Researcher: What is the starting design, and how does it sit on this DUF2653 domain-containing protein from Bacillales?

The target sequence is: MEKLKLSEQDIVNALCLYIADKKQINPSDIGIELMWDEEYGFSASAAENGRSQILIQANMIEAIRFWLQHELNRDPFAASLELELDDDEGIIAFATYHR

The starting antibody Fv is: VH: QITLKESGPTLVKPTQTLTLTCTVSGFSLENYSINWIRQPPGKALEWLGVILAFGLKHYNAAFMSRLTITKDNSKNQVVLTMNNMDPVDTATYYCARNLYNEDRAILDYWGQGTLVTVSS VL: DIQMTQSPSSLSASVGDRVTITCKASQDINKYLAWYQQKPGKAPKLLIYDASTRHTGVPDRFSGSGYGTDFTFTISSLQPEDIATYFCQQAYSLPATFGQGTKLEIK

Predicted complex (target, then binder):
Amino acid sequence: MEKLKLSEQDIVNALCLYIADKKQINPSDIGIELMWDEEYGFSASAAENGRSQILIQANMIEAIRFWLQHELNRDPFAASLELELDDDEGIIAFATYHR
Amino acid sequence: QITLKESGPTLVKPTQTLTLTCTVSGFSLENYSINWIRQPPGKALEWLGVILAFGLKHYNAAFMSRLTITKDNSKNQVVLTMNNMDPVDTATYYCARNLYNEDRAILDYWGQGTLVTVSS
Amino acid sequence: DIQMTQSPSSLSASVGDRVTITCKASQDINKYLAWYQQKPGKAPKLLIYDASTRHTGVPDRFSGSGYGTDFTFTISSLQPEDIATYFCQQAYSLPATFGQGTKLEIK
């Protein structure tokens, strides 16, 4: 069993790379704000070219799976992924591998 | 009202390709993952695969060599293609969505299912 | 793949009885277990997820508990409309896997 921790910056990078790949734009042109709400949970705002969109937790997790595959050369579905709000570190994620 | 409905042929000959379409209403495929599940008569449910909201796919290893899932968000459709059908593939086929804001396969709404019989 | 083993495979109970069904996972799945009800000729209906959380609209008589490998589903007072097959399913990892089901009948 292996547990990988993703920092807030790792999650931001994953979202930037994922959106850039989908829209065929530069990652540096994308602004990401990670958010947490007591009622609605985790989300992110992605802004580019004067447009913005909201990514819900399931979308954020999909971006992390993309990042695991393309940046770390890991099976994107071999891990159980969880987002967490940490008082000191902000919004972080854990990937847990059982194989 | 949230609905999913499977459509396609109900009789397929061995070696032929099955194509099933899941048409959804009441929610956006841009925000929900769609799973395909089948149930052979009198047997347990078998998960076949998933297409995530933004298009990543994962297939059950037992079927991955002959299974393709695609979608068209603008048509509210998810398509299952399964090659080289065999009589053991006779089952009721369901599409189902993940619970809101959930990446795990917690399947809150299912289609009515369609029975596909594979017979010569 | 994670195997899910249900017990019993069938049971008969009277209206008003407390019914208990168990499900065992072949490895630790944390809380990520769901319970479904399936009536003959119908699709499964989600009742419980995350071991103990009732899905919207599910009556209070349905409950679940457990963590790790051992999970329990309970109907506190059986009603006539509860005749169905009940399945557990792990949602910890893909492929999602299901128990073989428990067929519940009224005496």

Modeller: The heavy chain (HC) lays its CDR-H2 across target helices, with backbone hydrogen bonds to target E62. HC F54 rests against target Y18 and L55, while HC L52, L56 and H58 gather around target F77, joined by L94 of the light chain (LC). In CDR-H3, HC D103 and R104 form salt bridges with target R65 and E82, respectively. Numbering is sequential along each chain. All structures and changes in binding here are computed, not measured.

Researcher: What does HC L56R do?

Modeller: It is predicted to bind worse. The leucine lies against target E62, R65, F66 and F77, whereas the arginine design cannot be placed reliably. A positive charge may be unwelcome beside target R65 and those aromatic rings.

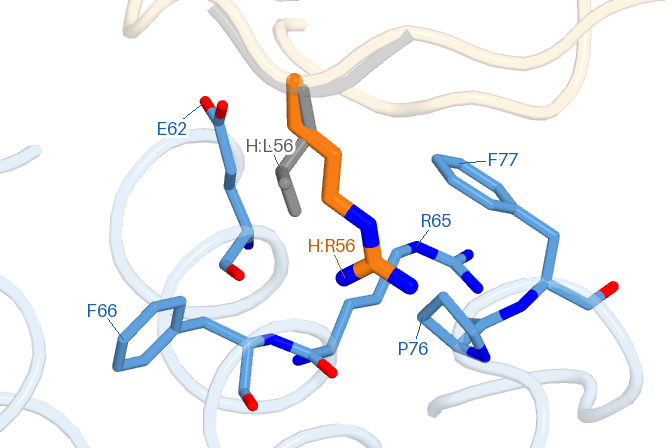
HC L56R is overlaid on the earlier pose near target R65, F66 and F77, with the old side chain gray, the new one orange and target residues blue. Dashes in these pictures mark polar contacts in a single prediction; the discussion ignores those that don't recur across predictions.

Researcher: And HC N31H, in CDR-H1?

Modeller: That design is less likely to bind, by the model. The asparagine only grazes target I56 and N59, and the histidine design has no dependable pose, so the contacts do not explain the loss.

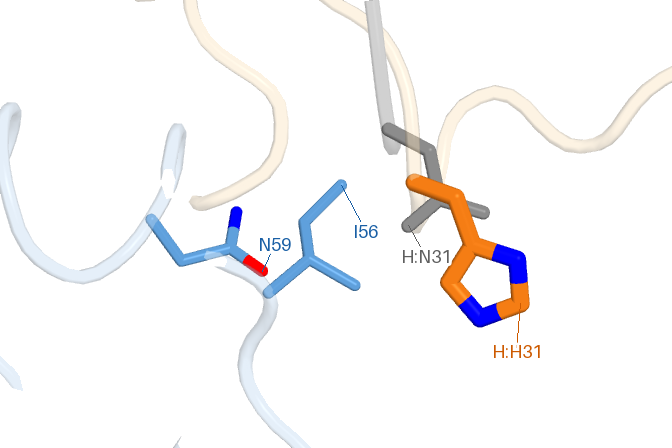
HC N31H is shown with target I56 and N59.

Researcher: What about HC L56A together with LC L94E?

Modeller: The pair is predicted to be deleterious. Both leucines touch target F77, and without them the binding geometry is uncertain. Losing hydrophobic cover on that ring is a plausible cause, though neither mutation can be blamed alone.

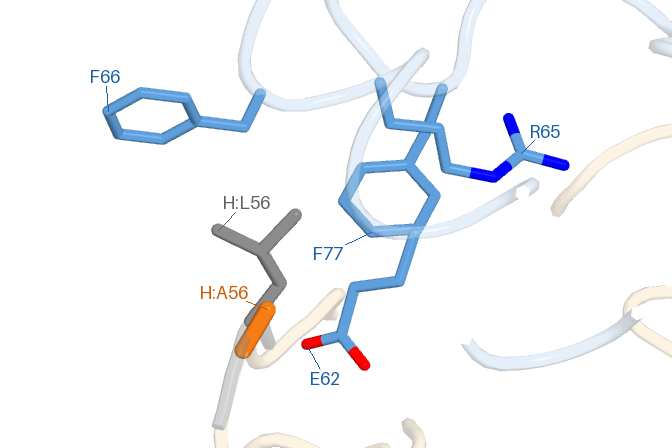
HC L56A is overlaid on the earlier pose beside target E62, R65, F66 and F77.

Researcher: How does HC F54Y fare?

Modeller: It is predicted to bind worse. The phenylalanine nestles among target Y18, L55, N59 and E62, but no trustworthy pose emerges with tyrosine. Perhaps the added hydroxyl is costly to bury there.

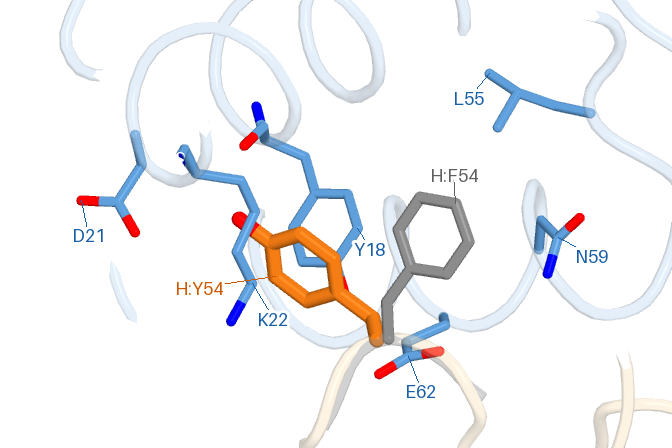
HC F54Y is overlaid on the earlier pose among target Y18, K22, L55 and N59.

Researcher: And its neighbour, HC A53I?

Modeller: This mutation is predicted to be beneficial, and the design becomes the current lead. Alanine merely brushes target N59 and E62, while isoleucine makes a backbone hydrogen bond to E62. LC Y32 also gains packing against target E82. In exchange, HC F54 loses its backbone bond to target Y18 and its packing against E62, and HC L56 leaves target R65. The branched side chain may help by adjusting how the loop sits.

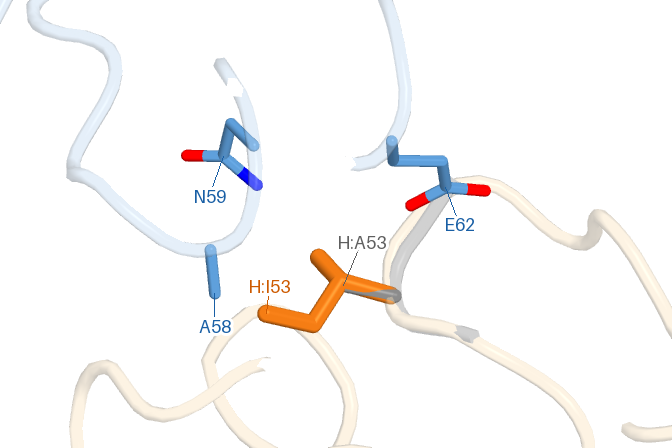
HC A53I is shown with target A58, N59 and E62.

Researcher: On that lead, what do HC F54S and LC Q27N do?

Modeller: By the model, they make binding less likely. Serine keeps touching target Y18 and hydrogen-bonds to E62, but gives up K22, L55 and N59. HC G55 and L56 lose their backbone bonds to target E62, and the shorter LC N27 no longer reaches target H98. Removing the ring probably matters, but the effects are not separated.

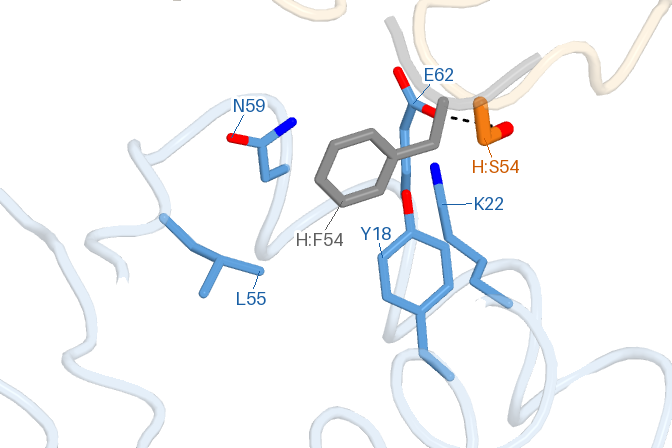
HC F54S is shown with target Y18, K22, L55, N59 and E62.

Researcher: What about LC L94Y, in CDR-L3?

Modeller: It is predicted to bind better and joins HC A53I in the current lead. Tyrosine retains the contact with target F77 and extends to R65, which HC L56 also touches again. A flat ring seems suited to lying against both a phenylalanine and an arginine.

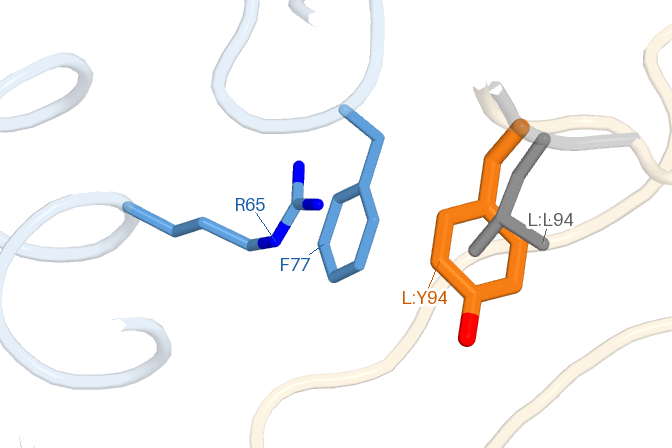
LC L94Y is shown with target R65 and F77.

Researcher: Suppose HC D103N is combined with LC Y94F?

Modeller: The combination is predicted to be neutral, so the current lead stays. HC N103 still touches target I61, but a hydrogen bond replaces the salt bridge to R65. LC F94 keeps the packing against target R65 and F77 and adds a bond between its backbone and that of F77. Each mutation may be tolerated, or their effects may cancel.

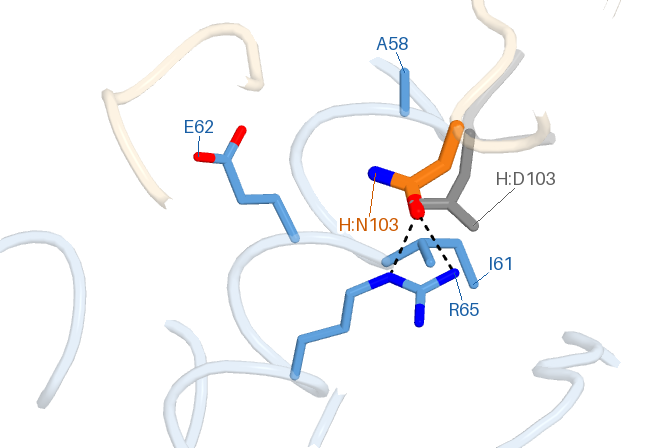
HC D103N is shown with target I61, E62 and R65.

Researcher: And HC V50A with HC Y100V?

Modeller: That design is far less likely to bind, by the model. HC V50 lightly touches target F77 and HC Y100 leans on target I56, while neither smaller replacement holds a contact. Lost packing may contribute, as may poorer support for the antibody's own loops.

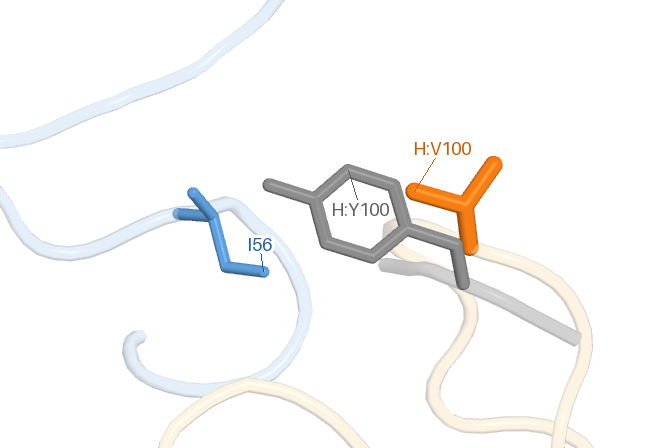
HC Y100V is shown with target I56.

Researcher: What happens with HC L52R and HC D103W?

Modeller: The design is predicted to bind much worse. HC L52 sits against target E62 and F77, and HC D103 touches target I61 and pairs with R65. The new residues cannot be placed with confidence. Adding bulk and a positive charge while removing that arginine's acidic partner could disrupt both fit and charge balance.

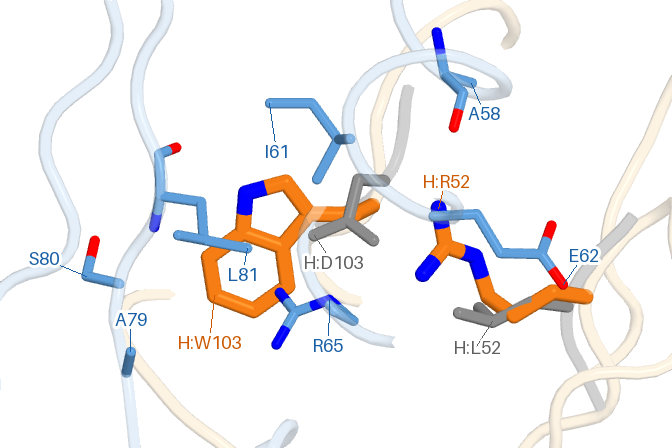
HC L52R and D103W are overlaid on the earlier pose near target I61, E62 and R65.

Researcher: How about HC L56W?

Modeller: It is predicted to be deleterious. Tryptophan keeps target R65 and F77 and reaches F66 and P76, but loses both packing and the backbone bond to E62. HC G55 loses its bond to target E62 as well. The extra surface apparently does not repay disturbing that anchor.

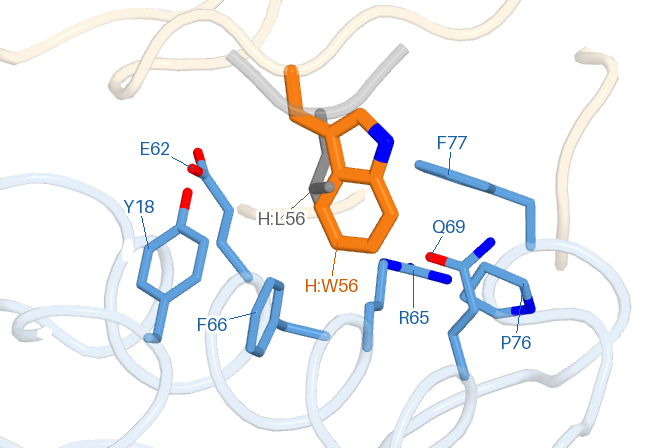
HC L56W is shown with target E62, R65, F66, P76 and F77.

Researcher: And LC Y92R with LC Y94W?

Modeller: Together they are predicted to bind worse. LC R92 preserves the interactions with target H98 but drops the packing and backbone bond to S80. LC W94 touches target F77 but no longer R65. Either loss could be responsible.

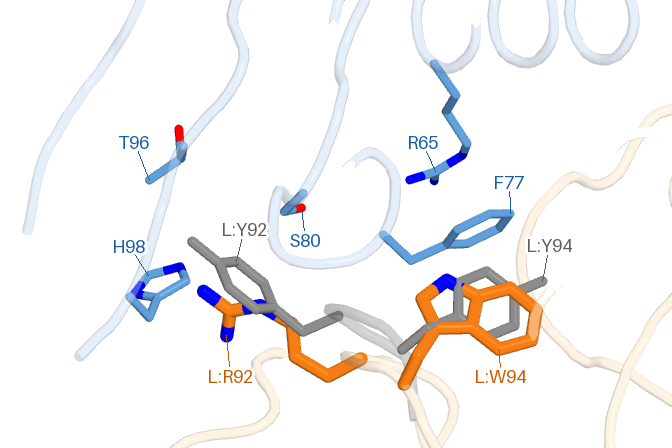
LC Y92R and Y94W are shown with target R65, F77, S80 and H98.

Researcher: What do HC F54W and HC H58G do?

Modeller: This design is far more likely to bind, by the model, and both mutations enter the current lead. HC W54 keeps target Y18, L55 and N59 and adds packing against I19, K22 and E62, although the backbone bond to K22 goes. HC G58 only skims target F77, where histidine rested, and HC V50 now presses against that ring. The indole plausibly fills the space between the helices more fully, but the glycine's share of the gain is unknown.

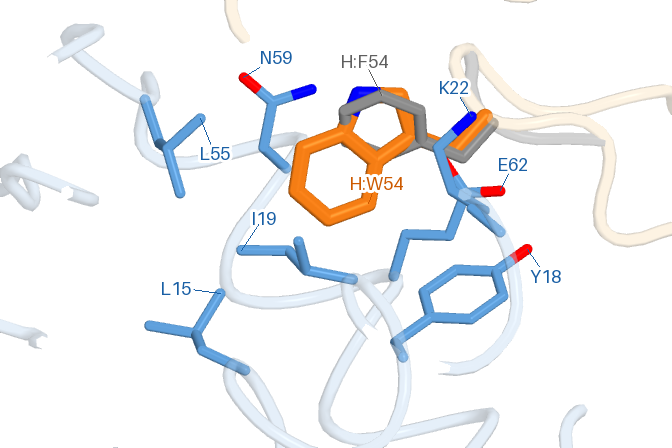
HC F54W is shown with target Y18, I19, K22, L55, N59 and E62.

Researcher: What about HC L52D with LC Y92T?

Modeller: The pair is predicted to be strongly deleterious. It replaces the leucine against target E62 and F77 and the tyrosine against target S80 and H98, leaving no reliable pose. Aspartate may repel target E62, and threonine may be too short to reach H98.

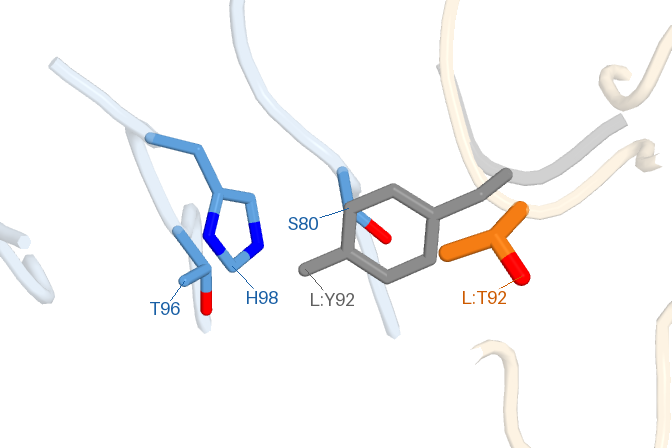
LC Y92T is shown with target S80, T96 and H98.

Researcher: And HC N101F, in CDR-H3?

Modeller: It is predicted to bind about as well and is not kept. Asparagine touches target I56 and Q57 and hydrogen-bonds to the backbone of Q57 and A58. Phenylalanine keeps I56 and bonds to A58 through its own backbone, but loses Q57. LC S93 gains contact with target S80, so the changes may balance.

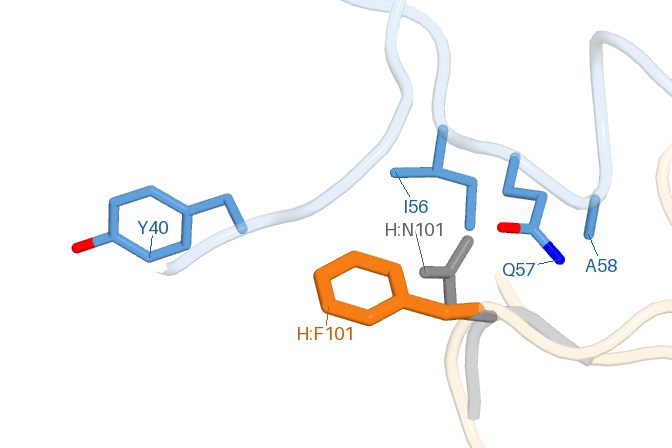
HC N101F is shown with target Y40, I56, Q57 and A58.

Researcher: Which design comes out best overall?

Modeller: The one carrying HC A53I, F54W and H58G with LC L94Y, which is predicted to bind far better than the start.

Its sequence is: VH: QITLKESGPTLVKPTQTLTLTCTVSGFSLENYSINWIRQPPGKALEWLGVILIWGLKGYNAAFMSRLTITKDNSKNQVVLTMNNMDPVDTATYYCARNLYNEDRAILDYWGQGTLVTVSS VL: DIQMTQSPSSLSASVGDRVTITCKASQDINKYLAWYQQKPGKAPKLLIYDASTRHTGVPDRFSGSGYGTDFTFTISSLQPEDIATYFCQQAYSYPATFGQGTKLEIK

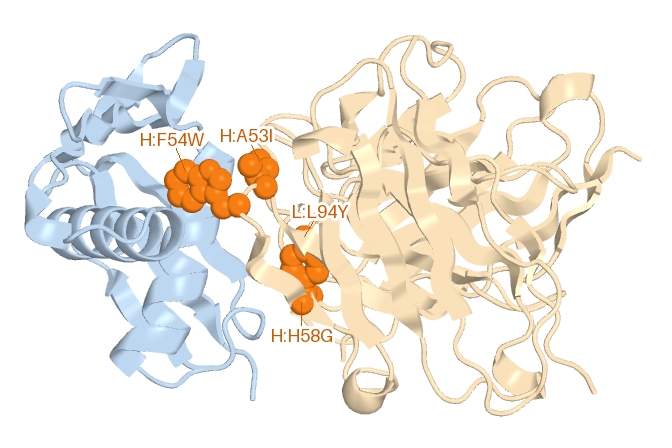
The final complex shows the target in pale blue and the antibody in pale orange, with side chains that differ from the start as orange spheres.

Researcher: So what does this target want from a binder?

Modeller: The predictions favor a CDR-H2 whose backbone stays bonded to target E62, with isoleucine at HC 53 and leucines at HC 52 and 56. They favor a large aromatic at HC 54, with tryptophan doing best when accompanied by glycine at HC 58. Tyrosine at LC 94 suits target R65 and F77, and phenylalanine may serve too.

Paired mutations suggest keeping HC V50 beside target F77, HC Y100 on target I56 and LC Y92 across target S80 and H98, with a small polar partner for target R65 at HC 103. HC 101 appears more forgiving. The predictions discourage new charges around target F77, tyrosine or serine at HC 54, and added bulk that pulls CDR-H2 away from target E62.